Engineer: The target is a DUF721 domain-containing protein from Nevskiaceae: MNPQKFDGKPIGDWLRQQPSELRGLLDRARLLADINRALPSWSAEPWVALIRVANVRGETLVIHARTAAALVPLRYRSTALLAWLNQRFCLGCTKTEAKVKPEPAR

The starting binder is a nanobody, numbered sequentially along its chain: QVQLVESGGGLVQAGGSLRLSCAASGSTSSIEAVGWYRQAPGKERELVAAIYIGSGSAYYADSVKGRFTISRDNAKNTVYLQMNSLKPEDTAVYYCAARTYTYGGLYWGQGTQVTVSS

The two are predicted to dock like this:
């Protein structure tokens, strides 16, 4: 319950003055951060620490893995991950796309 | 804040149909997606269907594909779940939930009972 609570509201006023495009990007980034923060609650297996959800694009959950070694367990478990994330975040995703993205530069 | 009110539940014989409605009020322009969940006694709450309010793209759980249809009427701030070919296993309390751009959790309605008799 935090975005509607910018009391004193200099940040809230600034955000309201921005184009709706910028507000959408910030809201998307928050959703993705919340999803990634939740992944350890789904599974403590070591390979889960090697993935992150990079985007929710329509019905597709876009996942980046830091190494190829994470792709095998991810492929095996992607249905369970989707179900858990759909349940927790009301995403409605039906597919995953996964690729190796070693640690992103800046 | 978003308030959600479900309606349309009831008792129906197997093979019958019901249409649930989820009316949203409050900060409705912030709603990104609406989902229908159900919870049968002794079971965990499960997502049944969801719709993105902007695009109209919809998701369905495998157990209801082909039988249930989620739809929206943005002018009325209402999301519908048309449930056809109902089975006794569809008996549950059905909840509407909304995800907004601005809140990390879900807003929930009070639930409406659906009972399917054989």
């Amino acid at each position: 319950m935090n975005p509607q609570k910018f009391d004193g509201k200099p940040i809230g006023d600034w955000l309201r003055q921005q184009p709706s495009e910028l507000r959408g990007l910030l809201d998307r980034a928050r959703l993705l951060a919340d999803i990634n923060r939740a992944l350890p609650s789904w599974s403590a297996e070591p390979w889960v620490a090697l993935i992150r959800v990079a985007n929710v694009r329509g019905e597709t959950l876009v996942i980046h893995a830091r190494t190829a070694a994470a792709l095998v367990p991810l492929r095996y478990r992607s249905t369970a991950l989707l179900a858990w994330l759909n349940q927790r975040f009301c995403l409605g995703c039906t597919k995953t796309e996964a690729k190796v993205k070693p640690e992103p530069a800046r | 804040q978003v308030q959600l009110v479900e309606s349309g539940g009831g008792l129906v014989q197997a093979g019958g149909s019901l249409r649930l409605s989820c009316a949203a009020s409050g900060s409705t322009s912030s709603i990104e997606a609406v989902g229908w969940y159900r919870q049968a006694p002794g079971k965990e709450r499960e997502l049944v269907a969801a719709i993105y309010i902007g695009s109209g793209s919809a998701y369905y759980a495998d157990s209801v594909k082909g039988r249930f249809t989620i739809s929206r009427d943005n002018a009325k701030n209402t999301v519908y779940l048309q449930m056809n070919s109902l089975k006794p296993e569809d008996t549950a309390v059905y909840y509407c939930a909304a995800r907004t751009y601005t809140y990390g959790g879900l807003y929930w309605g009070q639930g409406t009972q659906v009972t399917v008799s054989s």

Where does it sit?

Analyst: Around a target helix carrying N86, Q87 and F89, and the following loop. The binder's framework residues Y37, R45 and L47 hydrogen-bond to target Q87. In CDR2, Y52 and Y59 cover the loop. In CDR3, R99, Y101 and L106 share a patch including target D27, L31, F89 and C90. All structures and binding changes here are computed, with no measurement to confirm them. Each candidate is compared with the parent, the best design so far, and replaces it only by improving on it.

Engineer: Does the L106I candidate hold the target more tightly?

Analyst: Seemingly not; its predicted grip loosens. The parent's L106, in CDR3, rests against target C90. Isoleucine branches closer to the backbone and may fit there less well, but the candidate has no reliable placement to show it.

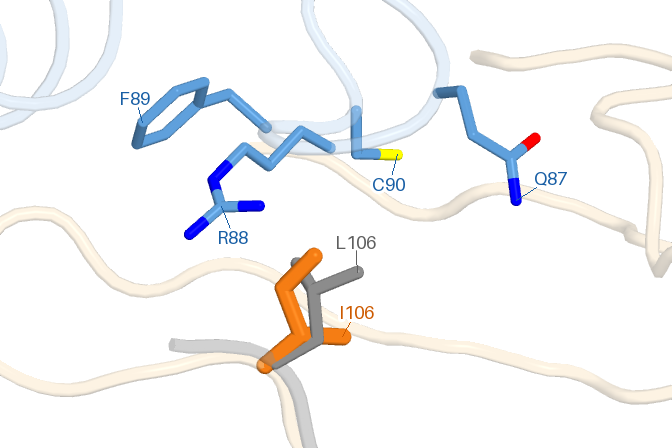
L106I on the parent's pose near target Q87 to C90, with the old side chain gray, the new one orange and target residues blue. Dashes in these pictures mark polar contacts in a single prediction; the description keeps to bonds found in a majority of the models.

Engineer: Does T102S reduce affinity?

Analyst: No, predicted affinity stays about level. This CDR3 threonine only grazes target Q4, D27 and R30, and serine still grazes R30. The lost methyl group apparently contributes little.

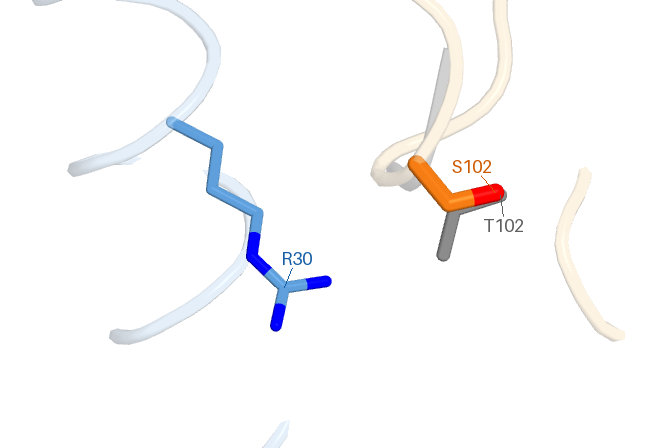
T102S near target R30, with the parent laid onto the new pose.

Engineer: If we introduce G104Y, should we expect an improvement?

Analyst: No, expect a decline. The CDR3 glycine brushes target F89, while the tyrosine version cannot be placed with confidence. A rigid ring may be awkward here, though no contacts establish that.

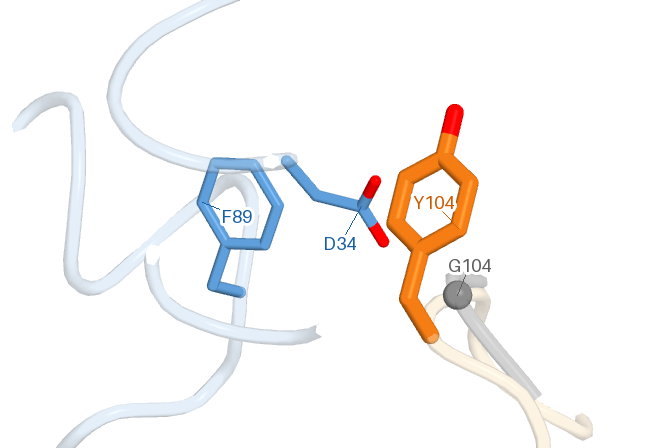
G104Y on the parent's pose, near target D34 and F89.

Engineer: Imagine the parent with only L106Y. How does affinity compare?

Analyst: It is predicted to be lower. Leucine's contact with target C90 gives way to an uncertain binding mode. Perhaps this spot accommodates a ring no better than isoleucine's early branch.

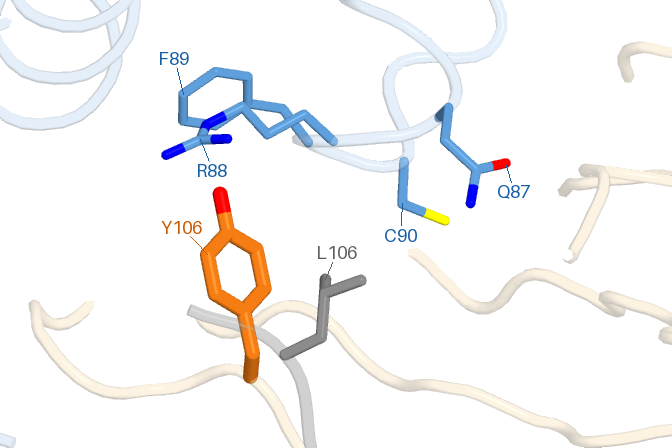
L106Y on the parent's pose, near target Q87 to C90.

Engineer: In which direction does Y59D push binding?

Analyst: Downward, by prediction. The binder's Y59 lies against target G92 and T94, and the aspartate candidate finds no dependable position. A short, charged side chain probably cannot replace the ring's broad cover of that loop.

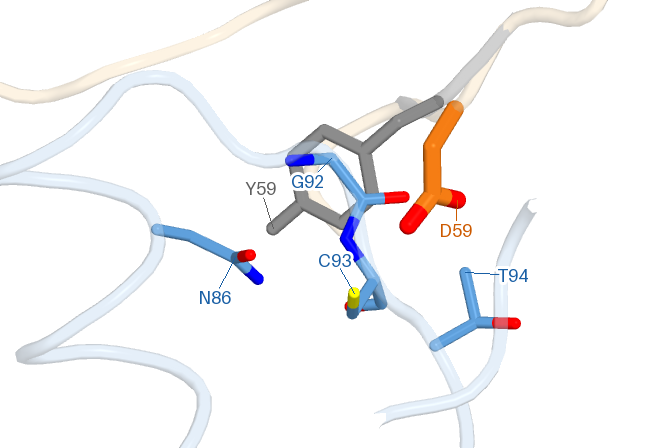
Y59D on the parent's pose, near target N86, G92, C93 and T94.

Engineer: Is Y52P worth pursuing?

Analyst: Yes, it is predicted to bind better, and becomes the parent. Tyrosine leans on target L91 and hydrogen-bonds to its backbone, whereas proline merely skims G92. But the binder repositions: its L47 meets target Q87, its Y59 meets N86, and its S57 hydrogen-bonds to E59. The smaller residue seems to let CDR2 settle better overall.

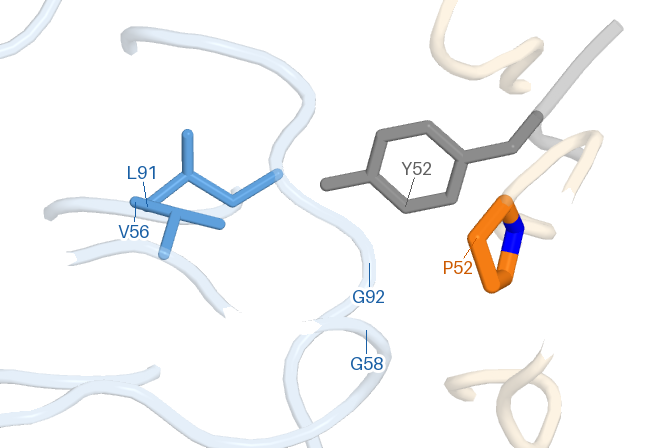
Y52P near target V56, G58, L91 and G92.

Engineer: Does G35R give a tighter hold?

Analyst: Seemingly not; the predicted grip loosens greatly. This CDR1 glycine sits just within reach of target C90, and with arginine no credible complex emerges. There is probably no room for a long side chain.

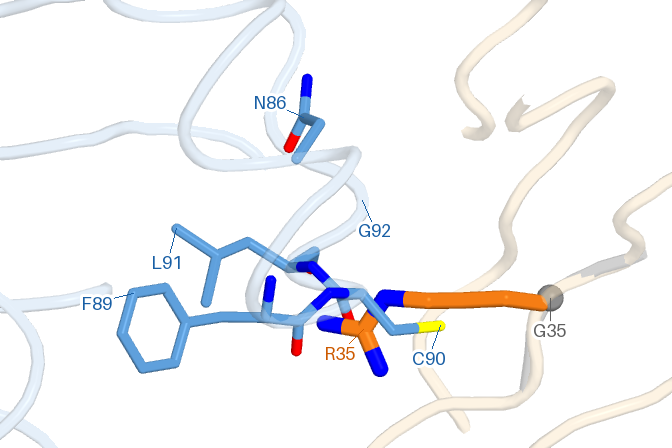
G35R on the parent's pose, near target N86 and F89 to G92.

Engineer: Does A33R/G56Y reduce affinity?

Analyst: No, the prediction hardly moves, so neither is kept. In CDR1, alanine's faint contact with target C90 and L91 becomes an arginine lying against C90 and hydrogen-bonding to its backbone. In CDR2, glycine brushes target E59, but tyrosine makes no lasting contact. As the binder shifts, its R99 gains contact with target F89 but loses its bond to C90, and its L47 and Y59 lose links to Q87 and N86. Gains and losses may cancel.

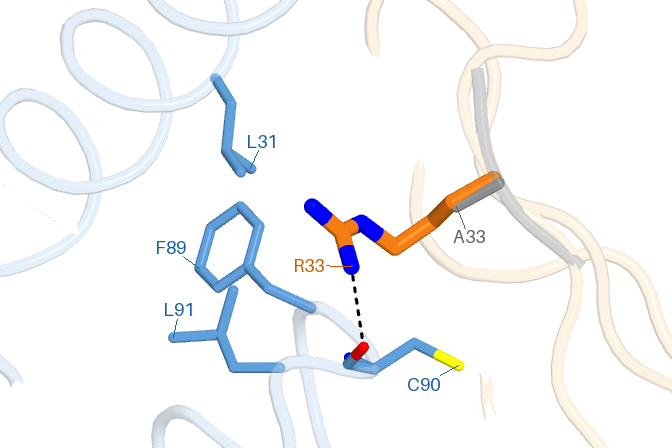
A33R near target L31 and F89 to L91, with the parent laid onto the new pose.

Engineer: Should we expect T28I/G105D to improve things?

Analyst: No, expect weaker binding. Neither position, in CDR1 and CDR3 respectively, steadily touches the target in the parent. Now I28 meets target D13 and W14, and D105 grazes R88. The binder moves, bringing its A24, I31 and I53 against W14 too. These extra hydrophobic contacts do not explain the decline.

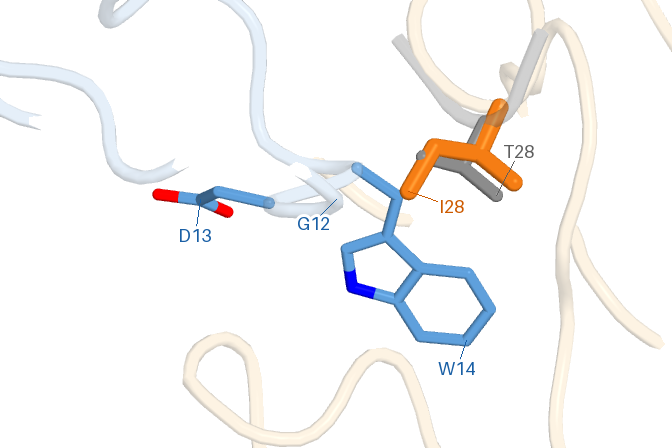
T28I near target G12, D13 and W14, with the parent laid onto the new pose.

Engineer: Picture a version differing only by G54T. How does it compare?

Analyst: Its predicted affinity is much higher, and it becomes the parent. Glycine has no lasting target contact, and threonine only brushes target G58. Its neighbours do more: binder P52 settles against G58 and G92, and S55 hydrogen-bonds to target E59. Threonine, being less flexible than glycine, may hold CDR2 in a suitable shape.

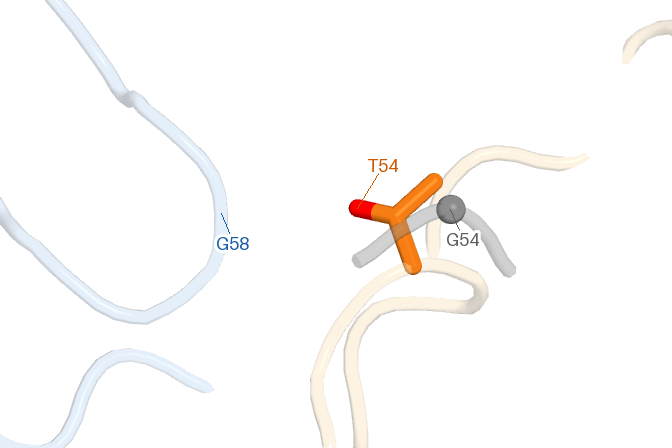
G54T near target G58.

Engineer: Which way does A33Q/Y101F push binding?

Analyst: Downward in the prediction. Unlike alanine, Q33 hydrogen-bonds to the target backbone at C90 and L91. Position 101 loses its hydroxyl and moves from target G24 to D27. The shifted binder's E32 gives up a salt bridge with target R28 and approaches the like-charged D27. Binder Y59 gains target T94, but L47 and P52 lose contact with Q87 and G58. The losses plausibly dominate, though neither mutation can be singled out.

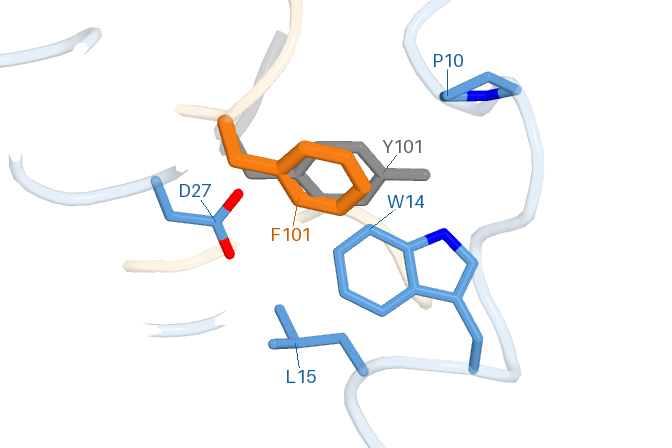
Y101F near target P10, W14, L15 and D27, with the parent laid onto the new pose.

Engineer: Is T102R worth taking further?

Analyst: No, it is predicted to bind worse. Threonine skims target D27, whereas arginine ends up near target R23. Repulsion between positive charges could explain why this position tolerates serine but not arginine.

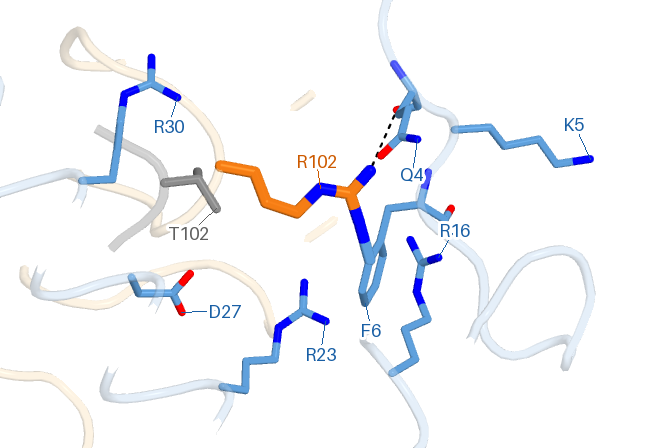
T102R among target residues including R16, R23, D27 and R30.

Engineer: Does L106R tighten the hold?

Analyst: Seemingly not; the modelled grip stays similar, and the parent stands. Arginine trades leucine's contact with target C90 for one with F89 and a hydrogen bond to the R88 backbone. The binder adjusts, its R99 gaining C90 and leaving target L31. Arginine's flexibility may allow a compromise unavailable to isoleucine or tyrosine.

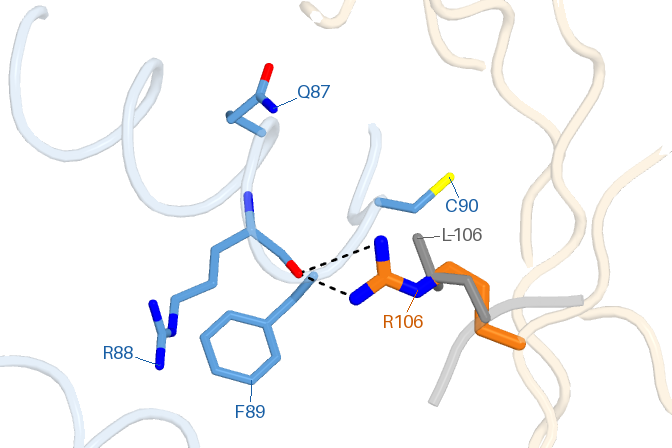
L106R near target Q87 to C90.

Engineer: Does A58R/R99W lower affinity?

Analyst: Yes, the predicted drop is large. In CDR2, A58 just reaches target T94. R99, despite nearby target R28, lies against L31 and L91 and hydrogen-bonds to the F89 and C90 backbone. The candidate has no trustworthy placement. Tryptophan probably cannot reproduce that network, but the new arginine may share the blame.

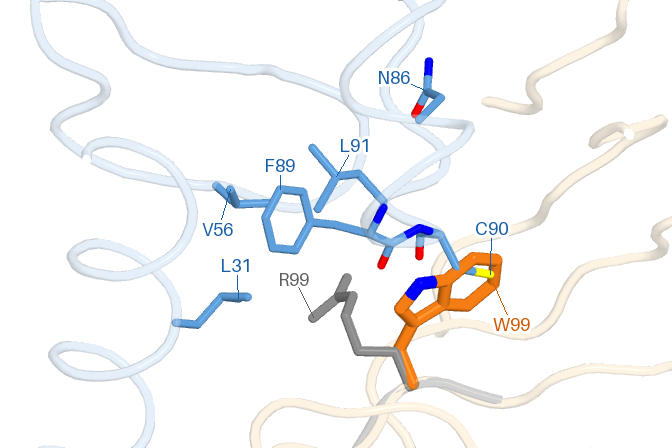
R99W on the parent's pose, near target residues including L31, F89, C90 and L91.

Engineer: If we introduce V34D/G35L, should the binder improve?

Analyst: No, expect a steep decline. Both CDR1 residues lightly touch target C90 in the parent. The candidate binds in a different arrangement, its D34 grazing target R106 and its L35 against target W14. Crowding at position 35 would fit G35R too, although charging a normally buried valine position could also disturb the nanobody.

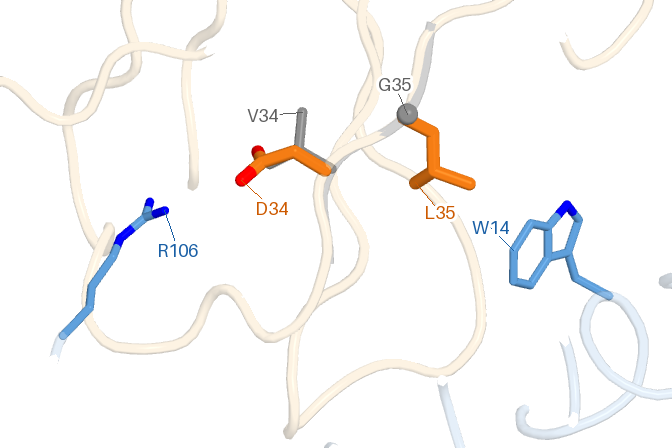
V34D/G35L near target W14 and R106, with the parent laid onto the new pose.

Engineer: Imagine the parent with Y101T/G104R. How does affinity compare?

Analyst: It is predicted to be higher, so both carry forward. Threonine gives up tyrosine's contact with target G24 and only brushes D27. Position 104, previously without steady contact, now lies against target R30 and forms a salt bridge with target D34, despite the positive R30 and R37 nearby. Tyrosine could not supply that charge pairing, a plausible benefit, though the mutations are not separated.

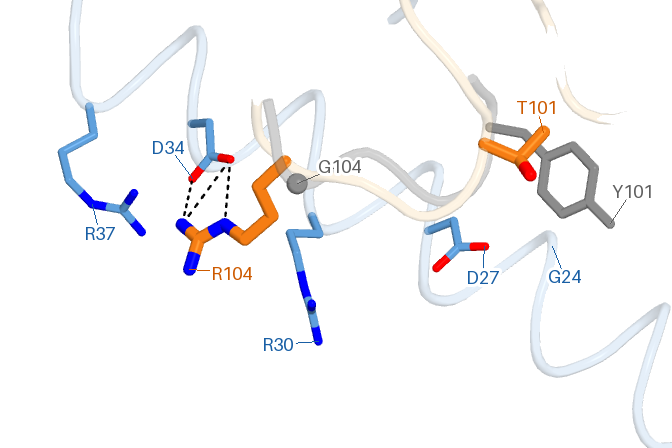
Y101T/G104R near target G24, D27, R30, D34 and R37.

Engineer: In which direction does E32I/T101Y push binding?

Analyst: Upward, by prediction, making this the parent. Glutamate's slight contact with target R28 becomes isoleucine's slight contact with L31. Where threonine skims target D27, the restored tyrosine lies across D27, R28 and L31 and hydrogen-bonds to R28. Binder A33 and P52 gain contact with target L91 and E59, and Y37 bonds to the N86 backbone, while R99 loses its bond to C90. Removing the glutamate may help the ring settle, but the credit cannot be divided.

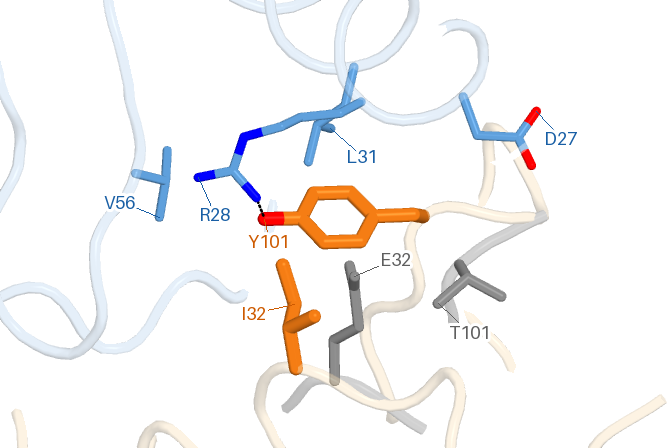
E32I/T101Y near target D27, R28, L31 and V56.

Engineer: Which design comes out best?

Analyst: That one, with E32I/Y52P/G54T/G104R relative to the start. It is predicted to bind far better, with a confidently modelled interface: QVQLVESGGGLVQAGGSLRLSCAASGSTSSIIAVGWYRQAPGKERELVAAIPITSGSAYYADSVKGRFTISRDNAKNTVYLQMNSLKPEDTAVYYCAARTYTYRGLYWGQGTQVTVSS

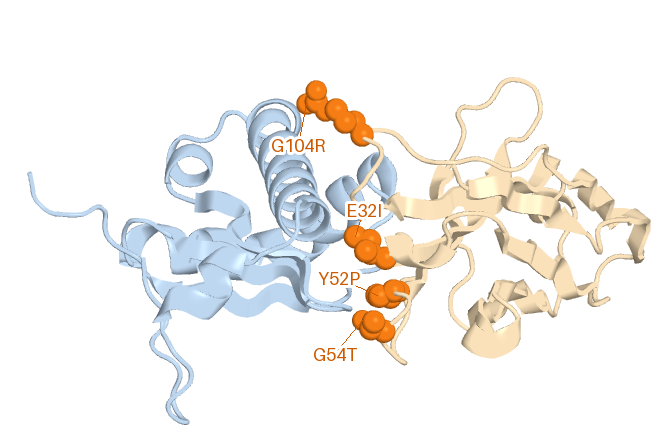
The final complex, with the target pale blue, the binder pale orange and side chains differing from the start as orange spheres.

Engineer: What does this target want from a binder?

Analyst: The predictions favor keeping framework Y37, R45 and L47 against the target's N86 and Q87. In CDR2, they favor compact proline at 52, threonine at 54, serines at 55 and 57 to hydrogen-bond with target E59, and tyrosine at 59 covering A83, N86 and G92.

In CDR3, they favor R99 reaching target L31 and the F89 backbone, Y101 lying along the D27 helix, R104 pairing with D34, and L106 against C90. Isoleucine at binder 32 and arginine at 104 are each supported only as part of a pair.

They disfavor bulk at binder 35, aspartate at 59, positive charge at 102, tyrosine at 104, and isoleucine or tyrosine at 106. New hydrogen bonds from position 33, or new contacts with target W14, bring no predicted gain in the combinations tried. What seems to count is whether a mutation lets the rest of the interface sit well.